# An antibody Fv against a RimJ/RimL family N-acetyltransferase

The target is a RimJ/RimL family protein N-acetyltransferase from Granulicella aggregans.

Target sequence: MHIRNAKQEDIPHIVRLEHRHEFHTFIGTWPEAKHAKTFADEDSAYLVVEDDEQEVVGYAILLGVASTDQSIELKRVVISAPGQGHGKQLLHFIANRVFNEYKAHRLFLDVYETNPRAKHVYATFGFAVDGVLREAAFRDGHFYSMTLMSILDREYHARHSTGA

Starting Fv, numbered sequentially along each chain: VH: QVQLVQSGAEVKKPGASVKVSCKASGYTFLNHGIHWVRQAPGQGLEYMGWILPKYGLTNYAQKFQGRVTMTRDTSISTVYMEVRRLRSDDTAVYYCATSLETTSVWGQGTLVTVSS VL: DIVMTQSPSSLSASVGDRVTITCRASQNGPIDVHWYQHEPGKAPKLLIYAADLLGGGVTSRFSGSGSGTDFTLTISTLQPEDFATYYCLQVSQDPFTFGGGTKVDIK

In silico complex, binder last:
């Protein structure tokens, strides 16, 4: 597994991964044009995960990387090859980027109520619950609540390594 | 290269205090917690607590609350761990560590012997 | 404080054996566990972090598993250098706490 900055040519693969059926109740989706616009925005950062054959098997989107509030959103994280600890490895990489390279104060995200596994992963990493966004997401004719979670720089640095 | 260098071995009498230093180099001192762990002869590892140099924040295991104080001097990239009111069962090797994950680097250990 | 109950406290094994060591947390909640190898006179060595992620430079014959309150370290094929004491450490809730250790001795 290899994690790198995304290139423009990765966008179609990101869209394909994002629209896979197994993610429908766990993540939001964007049309390709929105991904392209967001990728070009200096306040955004895209990461891709490659397998040993250099195929894109995951991605992550960070928003607010230049925020004056020093608060970065993990907008989306997708891994298509579960069961190998790849989601945890990607989370550790993202947190290291956020707190050591971007030097943010806060990393936050929301988790669909239908995704207790992701909520558990974030909680064991050290994210705290900030609150519940009541029925804030609409998918497939249903409204879903989301849990807002965050981790602060001091909490990260007390518990986690630099990643090397 | 990341390195933690601890102060030398000490011999103390019961009731005294000991202050062990841990000097860090090769990384951004302020950005990472320093953890303290000890091992008494014939015993397992015992977690003591952590200090975050950037803020001076500390957290101590309940057993050590009120007897242990961790401080730092950011000008020389050094943390200190002090144990007060020493008892014979405080005899141990004391370790500092940069973190507890993949890039963790441990100091060489400091033997503190408490004997009457 | 979360008590980590590690078992067995000791075991005897031969080179080539599969070894399994367990830790159980005293409380529910989000629990993250690291595993260390320790030889007297040396600093502890990280083997597994985040319950199942292999530490940097650690041989793949070590693996971790578990979630909730039950965690396992496995050595698939014991080697001569693996005779040591092994510790779990929970790191999600302050204060962090070690298990009591498992000494792996040559049979």
């Amino acid at each position: 597994m290899h994690i790198r900055n995304a290139k423009q040519e990765d966008i179609p693969h990101i869209v394909r991964l994002e629209h896979r059926h197994e993610f429908h109740t766990f993540i939001g989706t964007w049309p390709e044009a929105k991904h392209a616009k967001t990728f070009a925005d200096e306040d955004s950062a895209y990461l891709v995960v490659e397998d040993d054959e250099q195929e894109v098997v995951g991605y992550a989107i960070l928003l607010g990387v230049a925020s004056t509030d020093q608060s970065i959103e993990l907008k989306r994280v997708v891994i298509s090859a579960p069961g190998q600890g790849h989601g945890k490895q990607l989370l550790h990489f993202i947190a290291n980027r956020v707190f050591n390279e971007y030097k943010a104060h806060r990393l936050f995200l929301d988790v669909y109520e239908t995704n207790p596994r992701a909520k558990h992963v974030y909680a064991t990493f050290g994210f705290a619950v900030d609150g519940v966004l009541r029925e804030a997401a609409f998918r497939d004719g249903h409204f879903y609540s989301m849990t807002l979670m965050s981790i602060l720089d001091r909490e990260y640095h007390a518990r986690h390594s630099t990643g090397a | 290269q990341v390195q933690l260098v601890q102060s030398g071995a000490e011999v103390k009498k019961p009731g005294a205090s000991v202050k062990v230093s841990c000097k860090a180099s090769g990384y951004t001192f302020l950005n990472h917690g320093i953890h303290w762990v000890r091992q008494a002869p014939g015993q397992g590892l015992e977690y003591m607590g952590w200090i975050l140099p950037k803020y001076g924040l500390t957290n101590y295991a309940q057993k050590f609350q009120g007897r242990v104080t961790m401080t730092r001097d950011t000008s020389i990239s050094t943390v200190y761990m002090e144990v007060r009111r020493l008892r014979s069962d405080d005899t141990a090797v004391y370790y500092c560590a940069t973190s507890l994950e993949t890039t963790s680097v441990w100091g060489q250990g400091t033997l503190v012997t408490v004997s009457s | 404080d979360i008590v980590m109950t590690q078992s067995p406290s000791s075991l005897s094994a031969s080179v080539g054996d599969r070894v399994t060591i367990t830790c159980r947390a005293s409380q529910n909640g989000p629990i993250d566990v690291h595993w260390y190898q320790h030889e007297p006179g040396k600093a502890p060595k990280l083997l597994i972090y985040a319950a199942d992620l292999l530490g940097g430079g650690v041989t793949s014959r070590f693996s971790g598993s578990g979630s909730g309150t039950d965690f396992t370290l496995t050595i698939s094929t014991l080697q001569p250098e693996d005779f040591a004491t092994y510790y779990c450490l929970q790191v999600s809730q302050d204060p962090f706490t070690f298990g009591g250790g498992t000494k792996v001795d040559i049979k």

All structures and binding outcomes here are computed predictions, and none has been measured.

## CDR-L3 and the heavy chain

Trial 1 is heavy S99->G + light S92->T. Heavy S99 rests against target S161, and light S92 hydrogen-bonds to the backbone of target T124. The predicted verdict is improved binding, and both replacements are kept. Light T92 retains that bond, packs against T124 and adds a backbone bond to target R159, while heavy G99 only grazes S161. Threonine's extra methyl may help, but the credit cannot be divided.

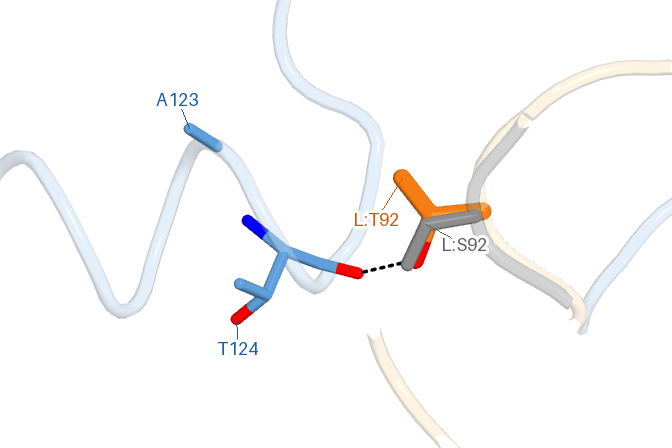
Light S92->T beside target A123 and T124, with the old side chain gray, the new one orange and target residues blue. Each close-up shows one of several predicted models, with close polar atoms joined by dashes; the discussion ignores those that don't recur across predictions.

Trial 2 is heavy L52->F + heavy T103->V. L52, in CDR-H2, lies against target R154, H157 and A158, while T103 brushes target T162 and G163. The predicted effect is a large impairment, so the pair is dropped. F52 loses A158, and V103 stays marginal. A rigid ring may fit this helix less well than leucine, though the lost threonine hydroxyl could also matter.

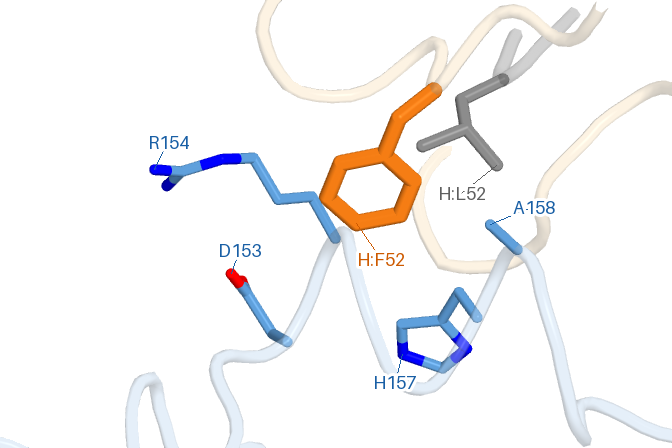
Heavy L52->F with target D153, R154, H157 and A158.

Trial 3 is heavy L57->M, at a residue that leans on target R154. With this replacement, the complex is expected to form about as readily as with the best design so far, and leucine stays. Methionine makes the same contact, so either nonpolar side chain seems adequate.

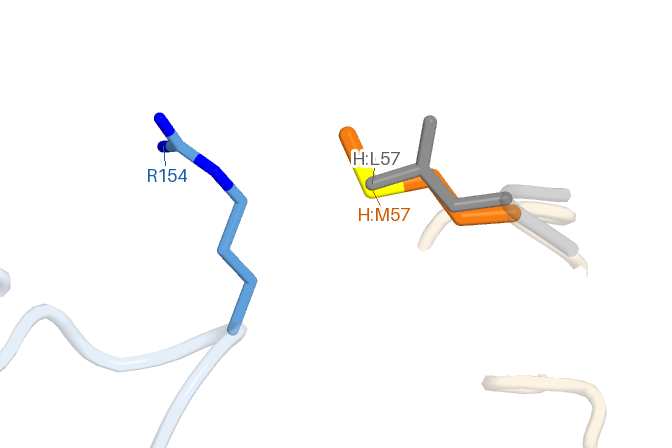
Heavy L57->M next to target R154.

Trial 4 is light T92->A, removing a side chain that packs against target T124 and bonds to its backbone. Following this replacement, the target is predicted to be bound worse, and it is discarded. Only the backbone bond to target R159 survives here. Alanine has no hydroxyl and less bulk, which plausibly explains the loss.

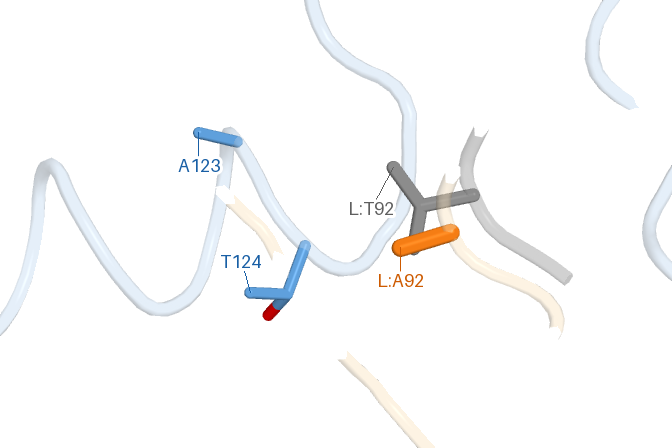
Light T92->A near target A123 and T124.

Trial 5 is heavy L52->D + light T92->Q. The leucine covers target R154, H157 and A158, and the threonine engages target T124 and R159. In the prediction, the pair seems to hurt binding badly and is set aside. D52 scarcely reaches R154 despite its opposite charge, and Q92 trades its contacts for a bond to the backbone of target A123. Lost packing at either site could be responsible.

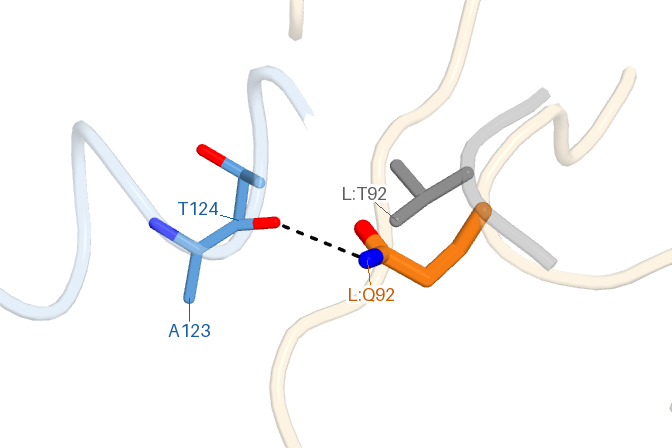
Light T92->Q near target A123 and T124.

## CDR-H1 and target H157

Trial 6 is heavy N31->D + heavy H32->S. The backbone of N31 bonds to target H157, and H32 currently rests on target S161. Carrying both, the modelled complex appears more stable, and this becomes the best design so far. D31 keeps the backbone bond and gains a salt bridge to target K103. S32 sits against target T162, and heavy E101 and T103 gain bonds to S161. Both the charge pairing and the room freed near S161 may contribute.

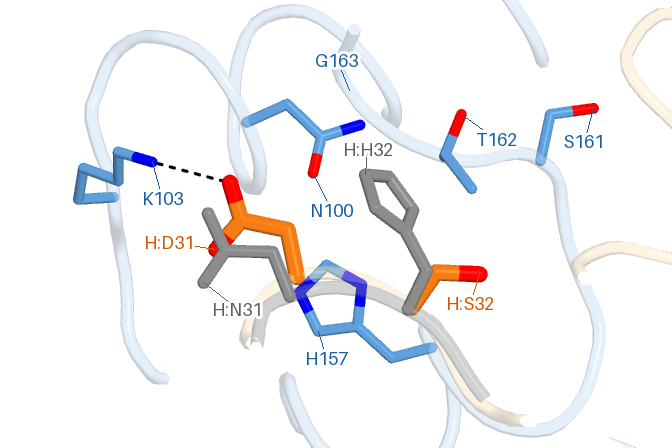
Heavy N31->D + heavy H32->S among target N100, K103, H157, S161, T162 and G163.

Trial 7 is heavy G33->F, at a glycine that bonds backbone to backbone with target H157. The computed verdict is greatly worsened binding, so glycine stays. The variant has no reliable placement on the target. Such a close backbone approach probably leaves no room for a ring.

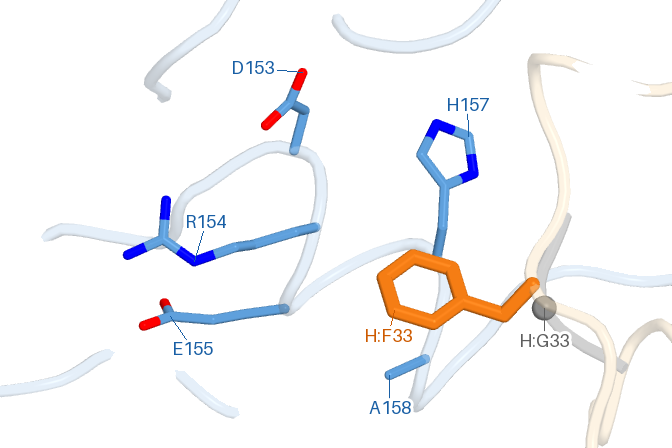
Heavy G33->F by target D153, R154, E155, H157 and A158.

Trial 8 is heavy S32->Y + heavy G33->D, replacing the serine against target T162 and the glycine bonded to target H157. A severe impairment is predicted, and neither is kept. Again the binding position is too uncertain to read contacts from. Losing glycine is the likely cause, given trial 7, although tyrosine may add to it.

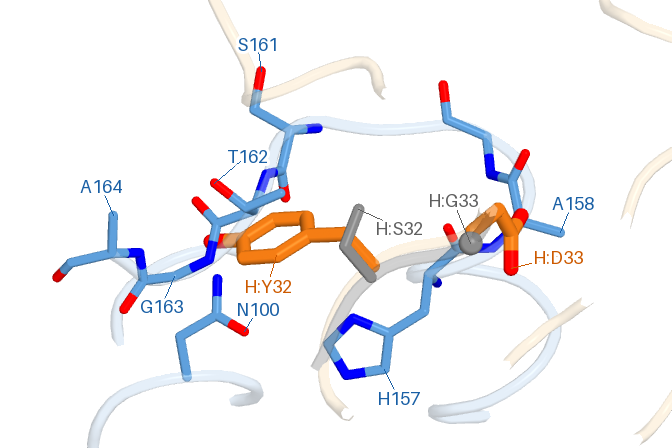
Heavy S32->Y + heavy G33->D laid onto the earlier design's pose, near target H157, A158, S161 and T162.

## The CDR3 loops

Trial 9 is light T92->S, restoring the starting residue where threonine meets target T124 and R159. The complex is expected to form about as readily, and threonine is retained. S92 shows only the backbone bond to R159, and some heavy-chain contacts with target S161 and T162 fade. Alanine kept the same bond yet fared worse, so a small hydroxyl side chain may be what counts, but the contacts do not explain the difference.

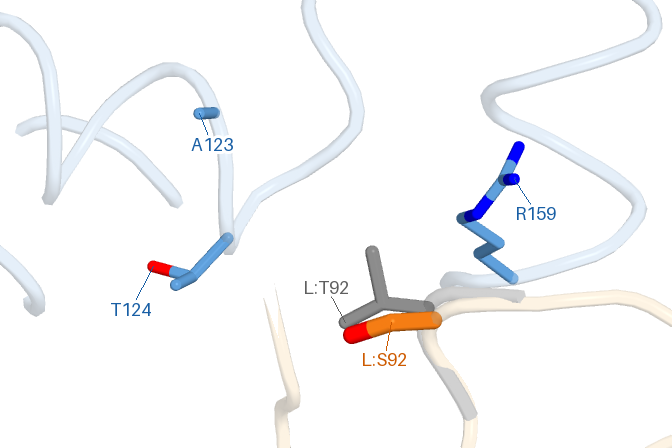
Light T92->S with target A123, T124 and R159.

Trial 10 is heavy E101->D, in CDR-H3. The glutamate packs against target H160 and bonds to it and to the backbone of target S161. Following this replacement, the target is predicted to be bound better, and aspartate is carried forward. D101 still holds H160 and now bonds to both the side chain and backbone of S161. One methylene shorter, it probably positions the same charge better and with less flexibility to lose.

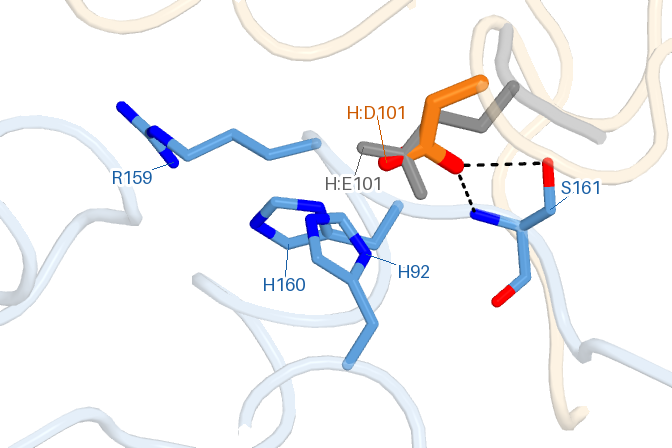
Heavy E101->D with target H92, R159, H160 and S161.

## The CDR2 loops

Trial 11 is heavy L52->F + heavy Y55->H. L52 lies on target R154, H157 and A158, while Y55 bonds to target D153 and packs against it and R154. The pair seems to hurt predicted binding greatly and is dropped. F52 reaches D153 but again loses A158, and the shorter H55 hardly meets D153. Both changes are plausible causes, since phenylalanine is not tested alone.

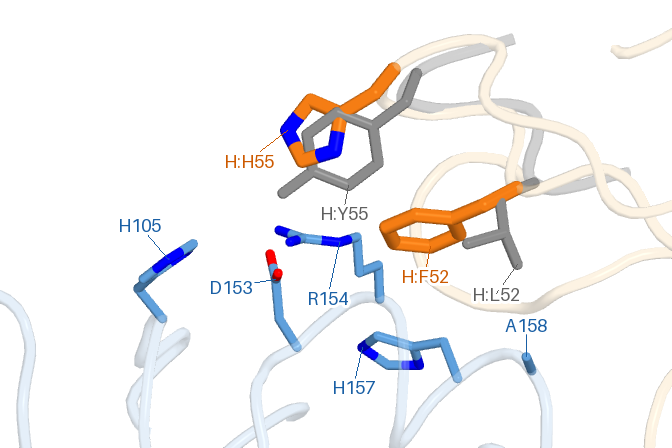
Heavy L52->F + heavy Y55->H with target H105, D153, R154, H157 and A158.

Trial 12 is heavy L57->S + light L53->G. Heavy L57 now only skims target R154, whereas light L53 nestles against target G85, K88 and Q89. Carrying these, the modelled complex appears far less stable, so both leucines stay. Neither new residue keeps a lasting contact, and a new salt bridge from light D32 to K88 does not compensate. Light L53 had more packing to lose and is the likelier cause.

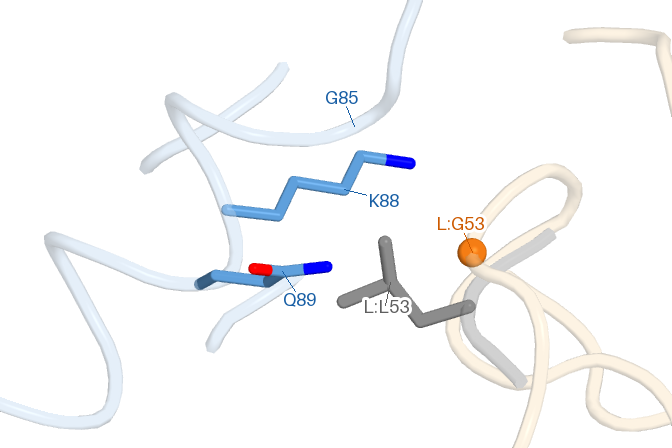
Light L53->G beside target G85, K88 and Q89.

Trial 13 is light A51->V, at a residue on the fringe of target K88. The predicted verdict is steady binding, and alanine remains. Valine also just grazes K88, so its extra bulk apparently finds little to pack against.

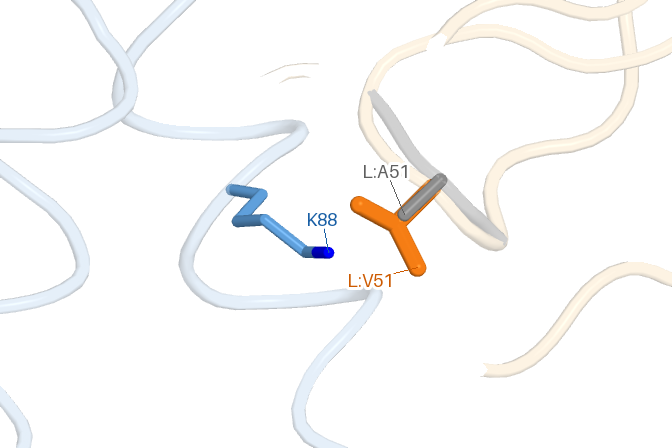
Light A51->V near target K88.

## Around target H92 and S161

Trial 14 is heavy S32->Y + heavy D101->E. S32 now lightly touches target H157 and T162, and D101 bonds to target H160 and S161. The computed result is a probable impairment, and the pair is not kept. Y32 packs against S161 and T162, while E101 bonds to target H92 and H160 but lets go of S161. Trial 10 suggests that glutamate accounts for at least part of the loss. Tyrosine can evidently be placed here, which further implicates heavy G33->D in trial 8.

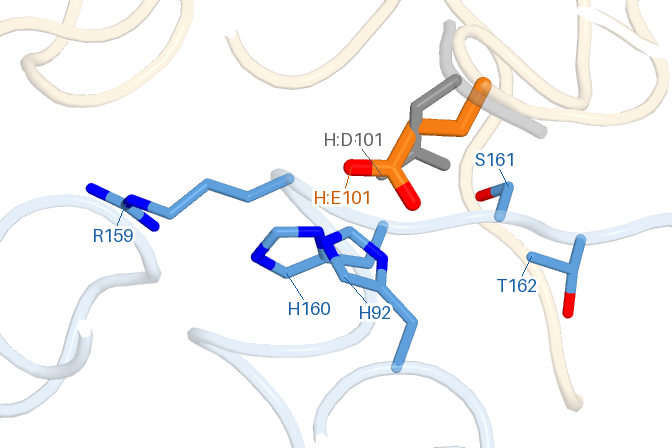
Heavy D101->E among target H92, R159, H160, S161 and T162.

Trial 15 is light G55->A, at a position with no persistent target contact. The complex is expected to form about as readily, and glycine stays. Alanine likewise makes no lasting contact, which probably explains the indifference.

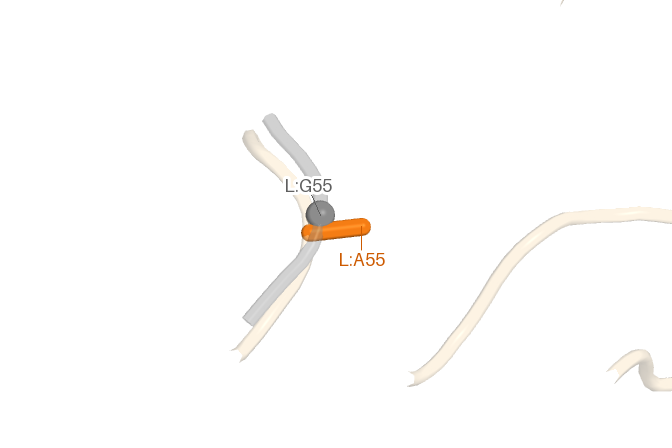
Light G55->A, with no target residue close enough to draw.

Trial 16 is heavy G99->I + heavy D101->E. G99 grazes target S161, and D101 holds target H160 and S161. Following these replacements, the target is predicted to be bound worse, so both are discarded. I99 adds little contact. E101 engages target H92 and H160 but holds S161 only backbone to backbone. The longer acid again seems a poorer fit, and isoleucine's share is unknown.

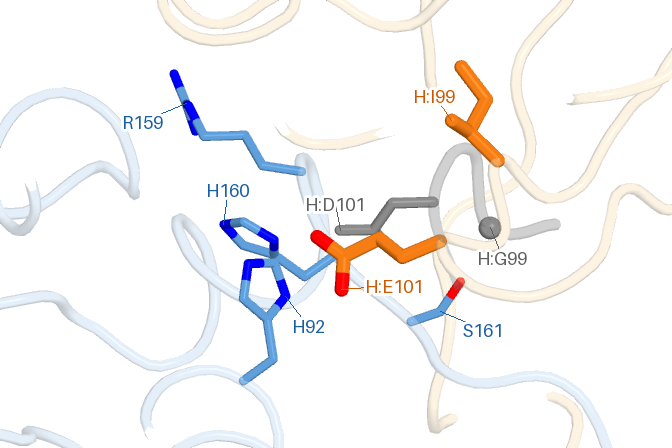
Heavy G99->I + heavy D101->E with target H92, R159, H160 and S161.

Trial 17 is heavy G99->L + heavy D101->Y, changing the same glycine near target S161 and the aspartate bonded to target H160 and S161. In the prediction, the pair seems to hurt binding severely and is dropped. L99 merely brushes target R159, and Y101 lies against target H92 with no bonds to H160 or S161. Losing that polar network is a likely cause, though leucine's bulk may contribute.

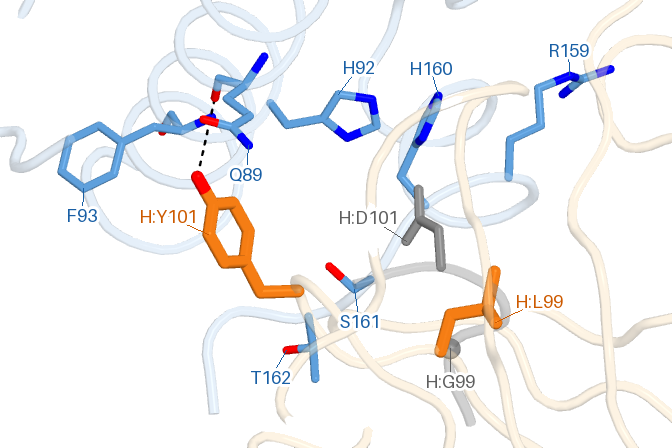
Heavy G99->L + heavy D101->Y, with the old binder laid onto the new pose, near target H92, R159, H160 and S161.

## The whole interface

The best design overall comes from trial 10 and carries heavy N31->D + heavy H32->S + heavy S99->G + heavy E101->D + light S92->T. It is predicted to bind far better than the starting Fv, with a confidently modelled interface.

Final Fv: VH: QVQLVQSGAEVKKPGASVKVSCKASGYTFLDSGIHWVRQAPGQGLEYMGWILPKYGLTNYAQKFQGRVTMTRDTSISTVYMEVRRLRSDDTAVYYCATGLDTTSVWGQGTLVTVSS VL: DIVMTQSPSSLSASVGDRVTITCRASQNGPIDVHWYQHEPGKAPKLLIYAADLLGGGVTSRFSGSGSGTDFTLTISTLQPEDFATYYCLQVTQDPFTFGGGTKVDIK

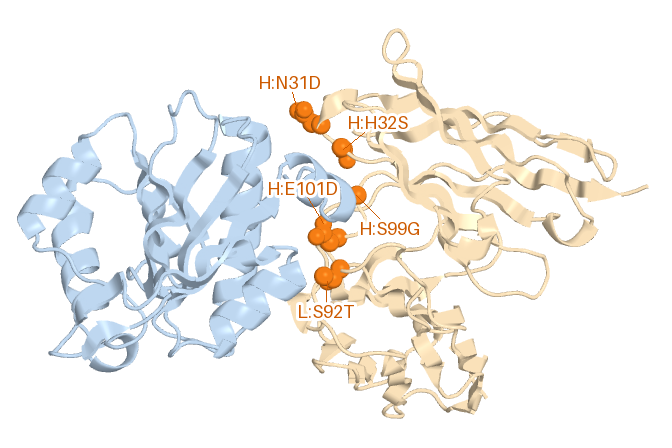
The final complex, with the target pale blue, the binder pale orange and side chains that differ from the start as orange spheres.

For this target, the predictions favor a close fit along D153 to S161. Heavy 33 is best left as glycine against target H157, and heavy 101 as aspartate, the short acid that engages target H160 and S161. Heavy L52 and Y55 cover the target's D153 to A158 helix, and heavy D31 pairs with target K103, although these were changed only in combinations.

On the light chain, the predictions favor threonine or serine at 92, beside target T124, and keeping leucine at 53, against target G85, K88 and Q89. Salt bridges from light D52 to target K88, light D94 to target R159 and heavy K54 to target D153 also appear in the model but are untested.

Heavy 57 tolerates methionine, light 51 valine and light 55 alanine, without predicted gain. The predictions argue against a side chain at heavy 33, a longer residue at heavy 101, alanine at light 92, and combinations that disturb the packing of heavy L52, heavy Y55 or light L53.